Mutating a minibinder against a bacterial SDR oxidoreductase

The target was a bacterial NAD(P)-dependent oxidoreductase of the SDR family, with this sequence (possibly one domain of the protein): MYSFSEKVVLITGASRGIGAALADAIAAEGANLCLIARDAETLRAVAYDIRSTYGVEVMARACDVRDAVRVETLVKDAYQRFGRLDIIINNAAMLGQITPIHEYDIEQWNATIATNLHGAFYVSRSALQRMREQQEGGRIVFVTSSVARQIRAGWGAYAVSKYAVEGLMQLIALECEKTKVIACSINPGGAATLMRRIAYPKEDPSTLPSPEQVAQAFLKILRLPDKALNGRAFNARDHLG

The starting design was a 71-residue minibinder with three helices: MTMTAAEEEALLREHVAKMRQAIASLGLPADEADELEADYVEAMDESDGTDEQYWAIYRQFRDRAVRRSRR

Folding the sequences together gives this model.
């Protein structure tokens, strides 16, 4: 069974939501972390809480994943600091606009693609340069969405970017087939968020997992053998419990 | 500046109420209204949590609802 103890896990989009929940859950298993997010203040708070609670090492850096040069520097610095990189979780994303293609603002389109696709590529490219040389290999995880399982009208660059990320995952998985590097994708699914409770106050809260339960499902998936992980697209909902 | 949890909840309740009023005013078939609302909730969940983006999402979904009502 895969052990997270003493592993080094890099998480983008780590300051809130599922990214922060993943950081907490992985640290509770004894992993050291590299946390990347745009919001420096919120990220520092997450890192402080994790260090205080679990006593693991945390490297926290404010960064926009669209900045290829800074991403390369940060991944290199994480490797130099920890001597290894074991898991990359590409979670940083932006929504963009929800509008028809013919009305979609080009700047918003470009920003969404740059964050969701190019940012994941920059992180993965830099991590692969190290992981392919590591004896233990490594694991590259792409956080996807329900719109990458079934696309819906109006979801624009967000949907396109999440489909593209599935393609990037498949390419890495195929190229690394004879190595110890694997790639997979995980759709976190709907969670019992504040927004959900406000929108559906009569909904039984037990029908949706908490963000913490979604994070535990990620851990359960990531404990699977390399052959069961590589090239696969998972739904966290299938691994609750 | 950071909102309190109570301020965030109040803001979200305001946005949800306005979206539901806008959808209801258009007389869409119930299944289309439900689908639009579910998509809206998911988009709000995927947002950056800022008031600015909440209003952008509202305007985008209101415009989508208006277009559907004209069919």
């Amino acid at each position: 069974m895969y052990s997270f103890s003493e592993k080094v896990v890099l998480i983008t989009g780590a300051s809130r939501g599922i990214g922060a929940a993943l950081a907490d859950a992985i640290a509770a298993e004894g992993a050291n972390l590299c946390l990347i997010a745009r919001d420096a203040e919120t990220l520092r708070a997450v890192a402080y809480d994790i260090r205080s609670t679990y006593g693991v090492e945390v490297m926290a850096r404010a960064c926009d994943v669209r900045d290829a040069v800074r991403v390369e520097t940060l991944v290199k610095d994480a490797y130099q600091r920890f001597g290894r990189l074991d898991i990359i979780i590409n979670n940083a994303a932006m929504l963009g606009q929800i509008t028809p293609i013919h009305e979609y603002d080009i700047e918003q389109w470009n920003a969404t693609i740059a964050t969701n696709l190019h940012g994941a590529f920059y992180v993965s490219r830099s991590a692969l340069q190290r992981m392919r040389e590591q004896q233990e290999g490594g694991r590259i995880v792409f956080v996807t969405s329900s719109v990458a399982r079934q696309i819906r009208a109006g979801w624009g660059a967000y949907a396109v970017s999440k489909y593209a990320v599935e393609g990037l995952m498949q390419l890495i998985a195929l190229e690394c087939e004879k190595t110890k590097v694997i790639a997979c994708s995980i759709n976190p699914g709907g969670a019992a968020t504040l927004m959900r409770r406000i929108a559906y106050p009569k909904e039984d809260p037990s029908t949706l997992p908490s963000p913490e339960q979604v994070a535990q499902a990620f851990l359960k998936i990531l404990r699977l053998p390399d052959k069961a992980l590589n090239g696969r697209a998972f739904n966290a909902r299938d691994h609750l419990g | 500046m950071t909102m309190t949890a109570a301020e965030e909840e109040a803001l979200l309740r305001e946005h949800v109420a306005k979206m539901r009023q806008a959808i209801a005013s258009l007389g869409l078939p119930a299944d289309e209204a439900d689908e639009l609302e579910a998509d809206y909730v998911e988009a709000m969940d995927e947002s950056d949590g800022t008031d600015e983006q909440y209003w952008a999402i509202y305007r985008q979904f209101r415009d989508r609802a208006v277009r559907r009502s004209r069919r």

The site on the target combined helices and loops. At one side, Leu194, Met195, Ile198 and Ala199 formed a hydrophobic helical patch, flanked by Thr193 and Tyr200. Another part ran through the loop from Leu95 to Pro100 and on to Glu103. The aromatic residues Trp155 and Tyr158 also contributed, along with the polar Ser146 and Arg152. The binder's first helix lay against the hydrophobic patch, its second reached from that patch to the aromatic pair, and its third followed the Leu95 loop.

All structures and outcomes here were computed rather than measured, with each effect judged by comparing how the predicted interfaces scored. Mutations were made in the binder, and each variant was compared with the working design, the best one up to that point.

Glu32Asp, in the second helix, left the score essentially level. Neither the glutamate nor the shorter aspartate held a steady contact with the target, so the charge was preserved at a position outside the interface. Binder Tyr40 picked up packing against target Met195, but the starting sequence remained the working design.

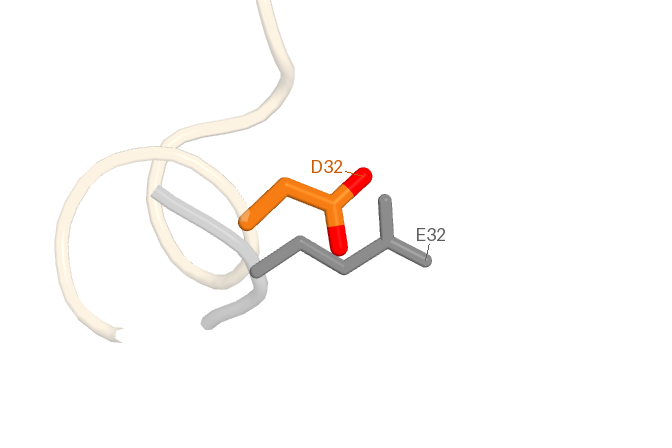
Glu32Asp, with no target residue near enough to draw; close-ups show the old side chain in gray, the new one in orange and target residues in blue. Here and below, any dashes link polar atoms that lie close in one sampled model; the description keeps to bonds found in a majority of the models.

Leu12Ser and Asp39Gln together were predicted to be severely damaging. In the first helix, Leu12 had nestled against target Leu194, Met195 and Ile198. In the second, Asp39 had formed a salt bridge with target Arg152 while packing and hydrogen bonding with Trp155. The model could not place the variant with confidence, so its new contacts were unknown. Putting a small polar serine against a hydrophobic patch was a plausible cause, but the loss of charge at position 39 could also have mattered.

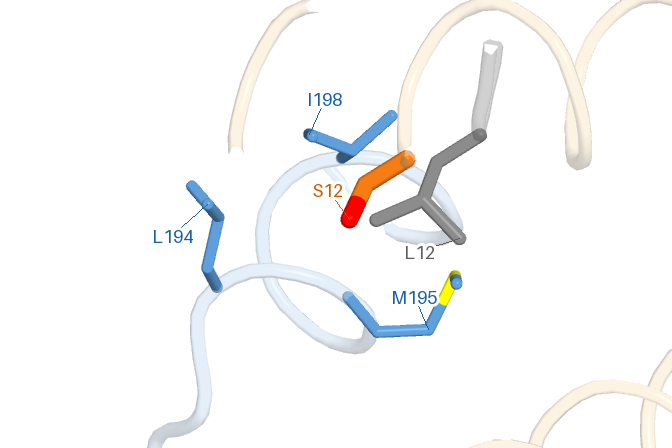
Leu12Ser beside target Leu194, Met195 and Ile198.

With His15Leu and Asp39Glu, the modelled interface improved. Position 15, in the first helix, had no stable target contact as either residue. Glu39 kept the hydrogen bond to target Trp155 but gave up aspartate's packing on that ring and its salt bridge with Arg152. Elsewhere, binder Val16, Tyr40 and Arg64 gained packing on target Ala199, Met195 and Ile98, respectively, while Glu8, Glu9 and Val41 lost some. Leucine and glutamate both suit helices better than the residues they replaced, which may have helped, though neither mutation could be credited alone. Both entered the working design.

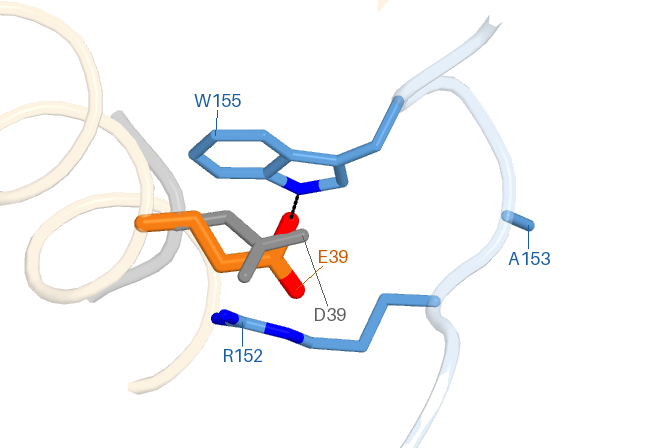
Asp39Glu with target Arg152, Ala153 and Trp155.

The variant carrying Glu8Tyr and Arg13Thr, both in the first helix, was inferior by the score. Glu8 had only grazed target Arg16, and tyrosine found no lasting partner. Arg13 had packed against target Ile198, which the shorter threonine hardly reached, and binder Glu39 lost its hydrogen bond to Trp155. The long carbon chain of arginine may have been useful cover for the hydrophobic patch, although the effects of the two mutations could not be separated.

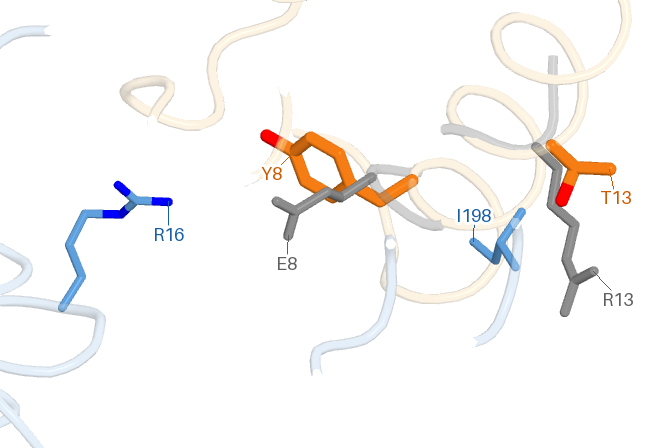
Arg13Thr and Glu8Tyr with target Arg16 and Ile198.

The calculation was indifferent to Asp31Glu. This second-helix position stayed clear of the target with either acidic side chain. Binder Gln60 gained some packing on target Ile98, to no evident benefit, and the mutation was not kept.

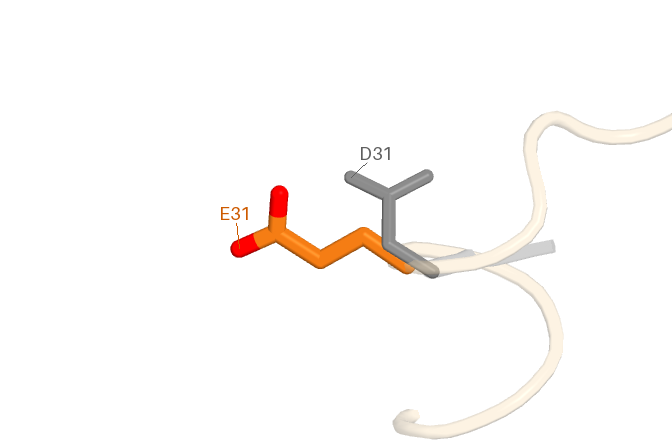
Asp31Glu, with no target residue within drawing distance.

Glu46Leu, at the end of the second helix, was predicted to boost binding. The glutamate had packed against target Tyr158 and hydrogen bonded to it. Leucine gave up that bond but packed against Leu95 and Trp155 as well as Tyr158. Surrounded by aliphatic and aromatic groups, the position probably suited a hydrocarbon side chain better than a carboxylate, which is costly to pull out of water. Leu46 joined the working design.

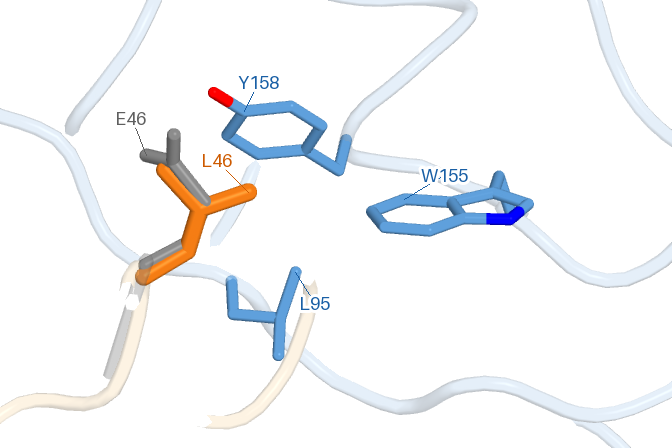
Glu46Leu among target Leu95, Trp155 and Tyr158.

Combining Glu39Arg with Gln60Ile made the modelled interface deteriorate sharply. Arg39 packed on target Ser146 and Trp155, and hydrogen bonded to the serine where glutamate had bonded to the tryptophan. In the third helix, Gln60 had rested on target Gln97 and hydrogen bonded to the backbone of Ile98, whereas isoleucine kept no steady contact. The binder shifted on the target, picking up packing through Ile23 and Leu26 but losing the salt bridge from its Glu42 to target Arg152. A positive charge near Arg152, the missing backbone bond, or both could have unsettled it.

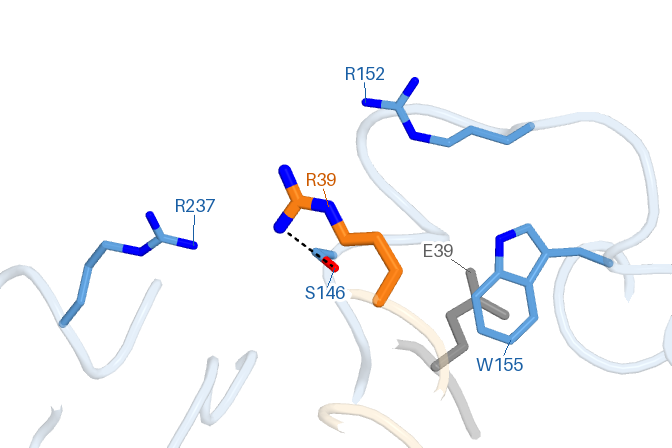
Glu39Arg with target Ser146, Arg152, Trp155 and Arg237, with the old binder superimposed on the new pose.

Ser69Ala was predicted to be tolerated, scoring about the same as the working design. Near the end of the third helix, neither residue engaged the target steadily. Binder Val41 regained packing on target Ala199, and Glu39 lost its hydrogen bond to Trp155, which hinted that this bond was dispensable. Serine was retained.

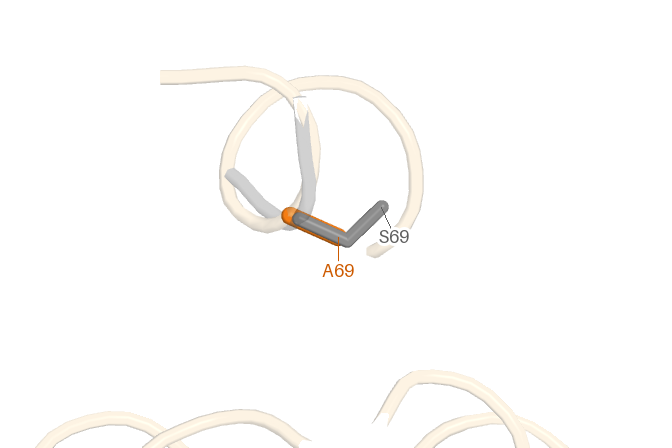
Ser69Ala, with no target residue close enough to show.

Phe61Tyr, also in the third helix, was strongly disfavored by the calculation. Phenylalanine had packed against target Ile98, and tyrosine did the same while adding a hydrogen bond to Trp155. Binder Glu39 lost its own bond to that tryptophan, but the same loss had been harmless with Ser69Ala. The contacts did not explain so large a drop. One possibility was that the added hydroxyl fitted poorly in a tight, largely nonpolar space.

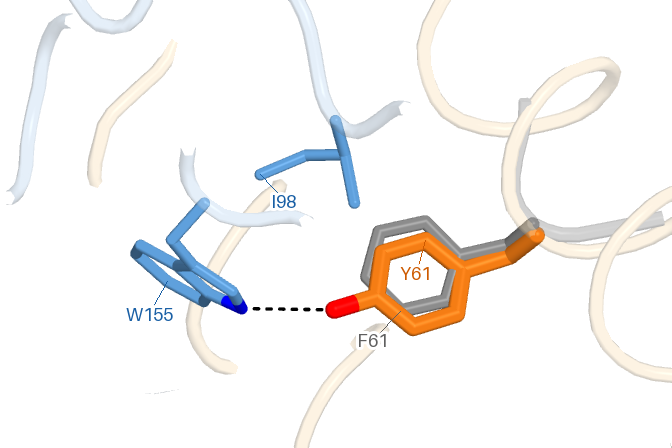
Phe61Tyr next to target Ile98 and Trp155.

Glu37Phe, in the second helix, proved superior by the score. Glutamate had only brushed target Tyr200, whereas phenylalanine packed against both Tyr200 and Ala199. Nearby binder Val41 also gained packing on Ala199. The ring appeared to extend the binder's cover of the hydrophobic patch out to its edge, and it was carried into the working design.

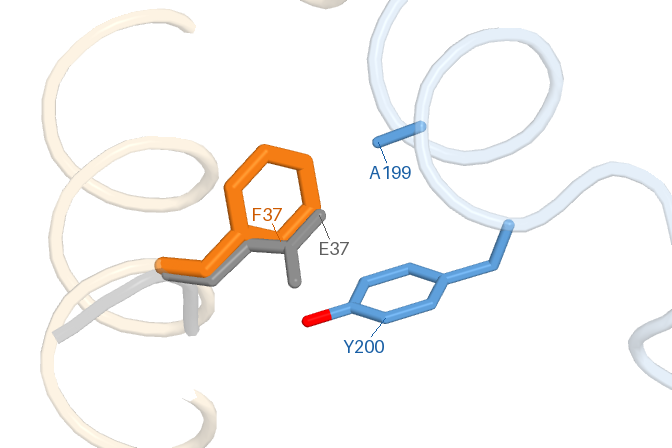
Glu37Phe alongside target Ala199 and Tyr200.

Arg64Tyr was predicted to diminish binding. From the third helix, arginine had lain against target Ile98 and hydrogen bonded to the backbone of Ala153. Tyrosine held no steady contact, and binder Tyr40 and Val41 lost some packing around the hydrophobic patch, although Tyr40 now met Ile98. A rigid ring probably could not imitate a long, flexible side chain with a nonpolar stem and a hydrogen-bonding tip.

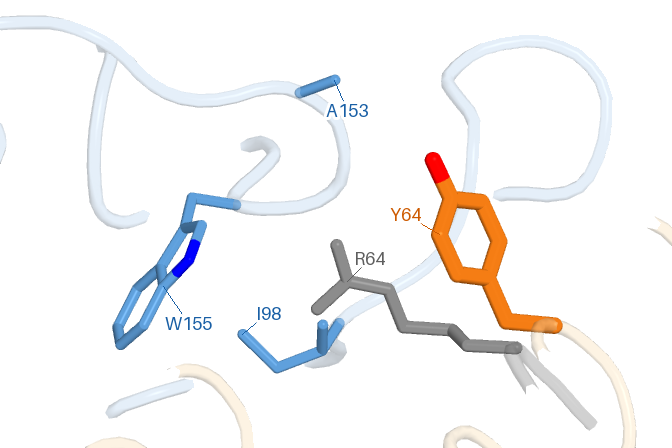
Arg64Tyr with target Ile98, Ala153 and Trp155.

Leu46Ile made no appreciable difference to the score. Isoleucine packed against target Leu95, Trp155 and Tyr158, just as leucine had. This supported the idea that hydrophobic bulk mattered more here than the exact branching of the side chain. The working design kept leucine.

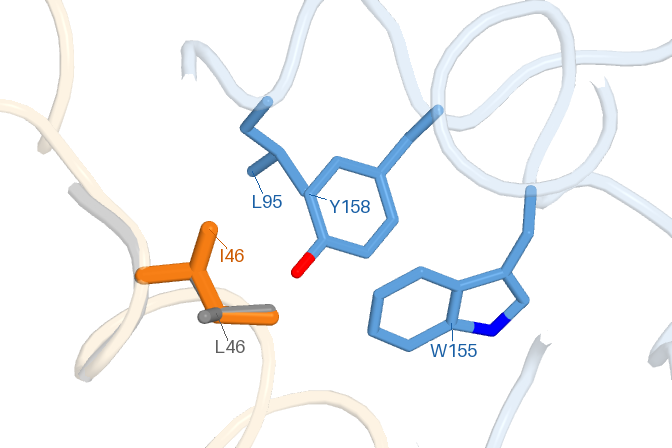
Leu46Ile among target Leu95, Trp155 and Tyr158.

The pairing of Leu12Ile and Glu42Ala was disfavored by the calculation. Ile12 still touched target Met195 and Ile198 but lost Leu194. In the second helix, Glu42 had hydrogen bonded to target Ser146, formed a salt bridge with Arg152 and packed on Trp155. Alanine kept only a glancing touch on the tryptophan. Removing that polar network seemed the larger chemical change, but neither mutation was tested alone.

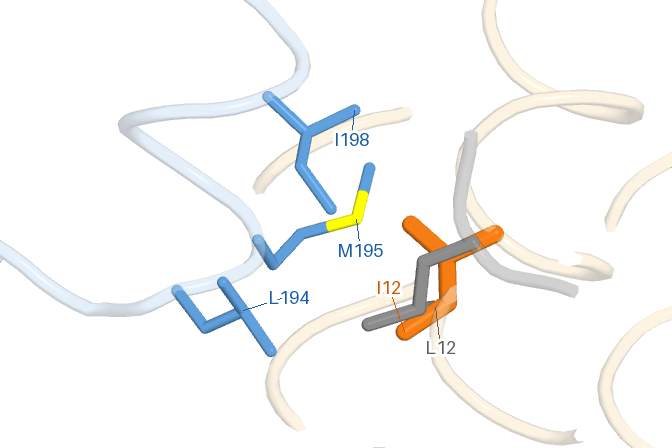
Leu12Ile beside target Leu194, Met195 and Ile198.

Under Phe37Asp, the modelled interface deteriorated. Aspartate formed a hydrogen bond to target Tyr200 but surrendered the ring's packing on Ala199 and Tyr200, and binder Val41 lost contact with target Arg196. Both acidic residues seen at position 37 thus trailed phenylalanine, suggesting that nonpolar surface was worth more there than a hydrogen bond.

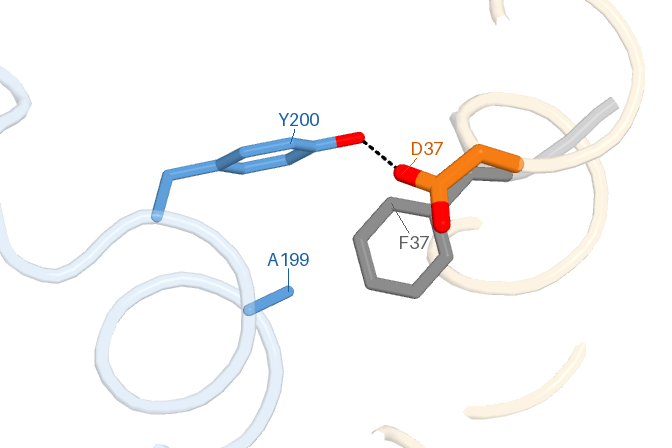
Phe37Asp alongside target Ala199 and Tyr200.

Glu9Asp with Asp45Tyr gave a variant that was inferior by the score. In the first helix, Glu9 had packed on target Leu194, while the shorter aspartate only skimmed Leu194 and Ile198. In the second, Asp45 had hydrogen bonded to target Thr193 and packed against it and Met195, and tyrosine preserved only the packing on Thr193. Binder Tyr40 and Val41 also lost packing. Either the shortened reach or the bulky ring could have been responsible.

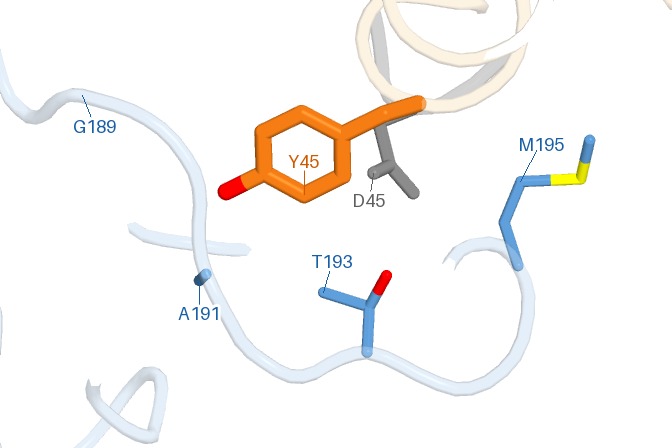
Asp45Tyr with target Gly189, Ala191, Thr193 and Met195.

The best design overall carried His15Leu, Glu37Phe, Asp39Glu and Glu46Leu. It was far superior to the start by the score, and its interface was predicted with confidence. Its sequence was: MTMTAAEEEALLRELVAKMRQAIASLGLPADEADELFAEYVEAMDLSDGTDEQYWAIYRQFRDRAVRRSRR

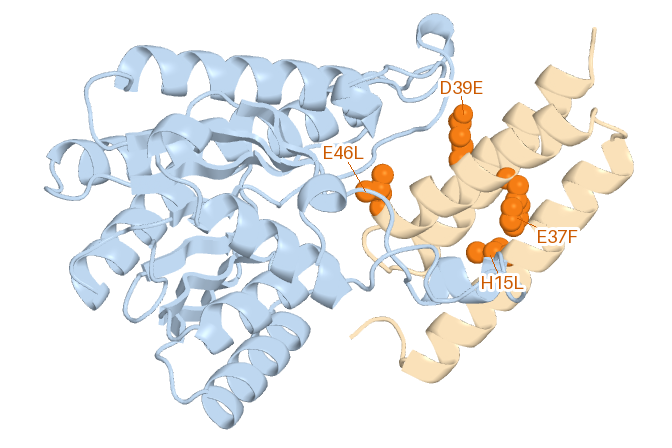
The whole final complex, with the target in pale blue, the binder in pale orange and side chains that differ from the start as orange spheres.

Taken together, the predictions favored broad nonpolar cover of the target's Leu194 to Tyr200 stretch, supplied by binder Leu12, Val16, Phe37, Tyr40, Val41 and Met44. They also favored leucine or isoleucine at binder position 46, against target Leu95, Trp155 and Tyr158, and phenylalanine at 61, against Ile98. The clearest polar preference was arginine at binder position 64, reaching the backbone of target Ala153. Binder Glu42, Asp45 and Gln60, bonded to the target at Ser146 and Arg152, at Thr193 and at the Ile98 backbone, respectively, also looked worth keeping, though each was only changed alongside another residue.

The calculations argued against acidic residues at binder positions 37 and 46 and against tyrosine at 61 or 64. Less certainly, they disfavored serine at 12, arginine at 39 and shorter side chains at 9 and 13, while conservative changes at 31, 32 and 69 made little difference. At the nonpolar positions tested, the predictions favored hydrophobic packing even when a polar alternative offered a hydrogen bond.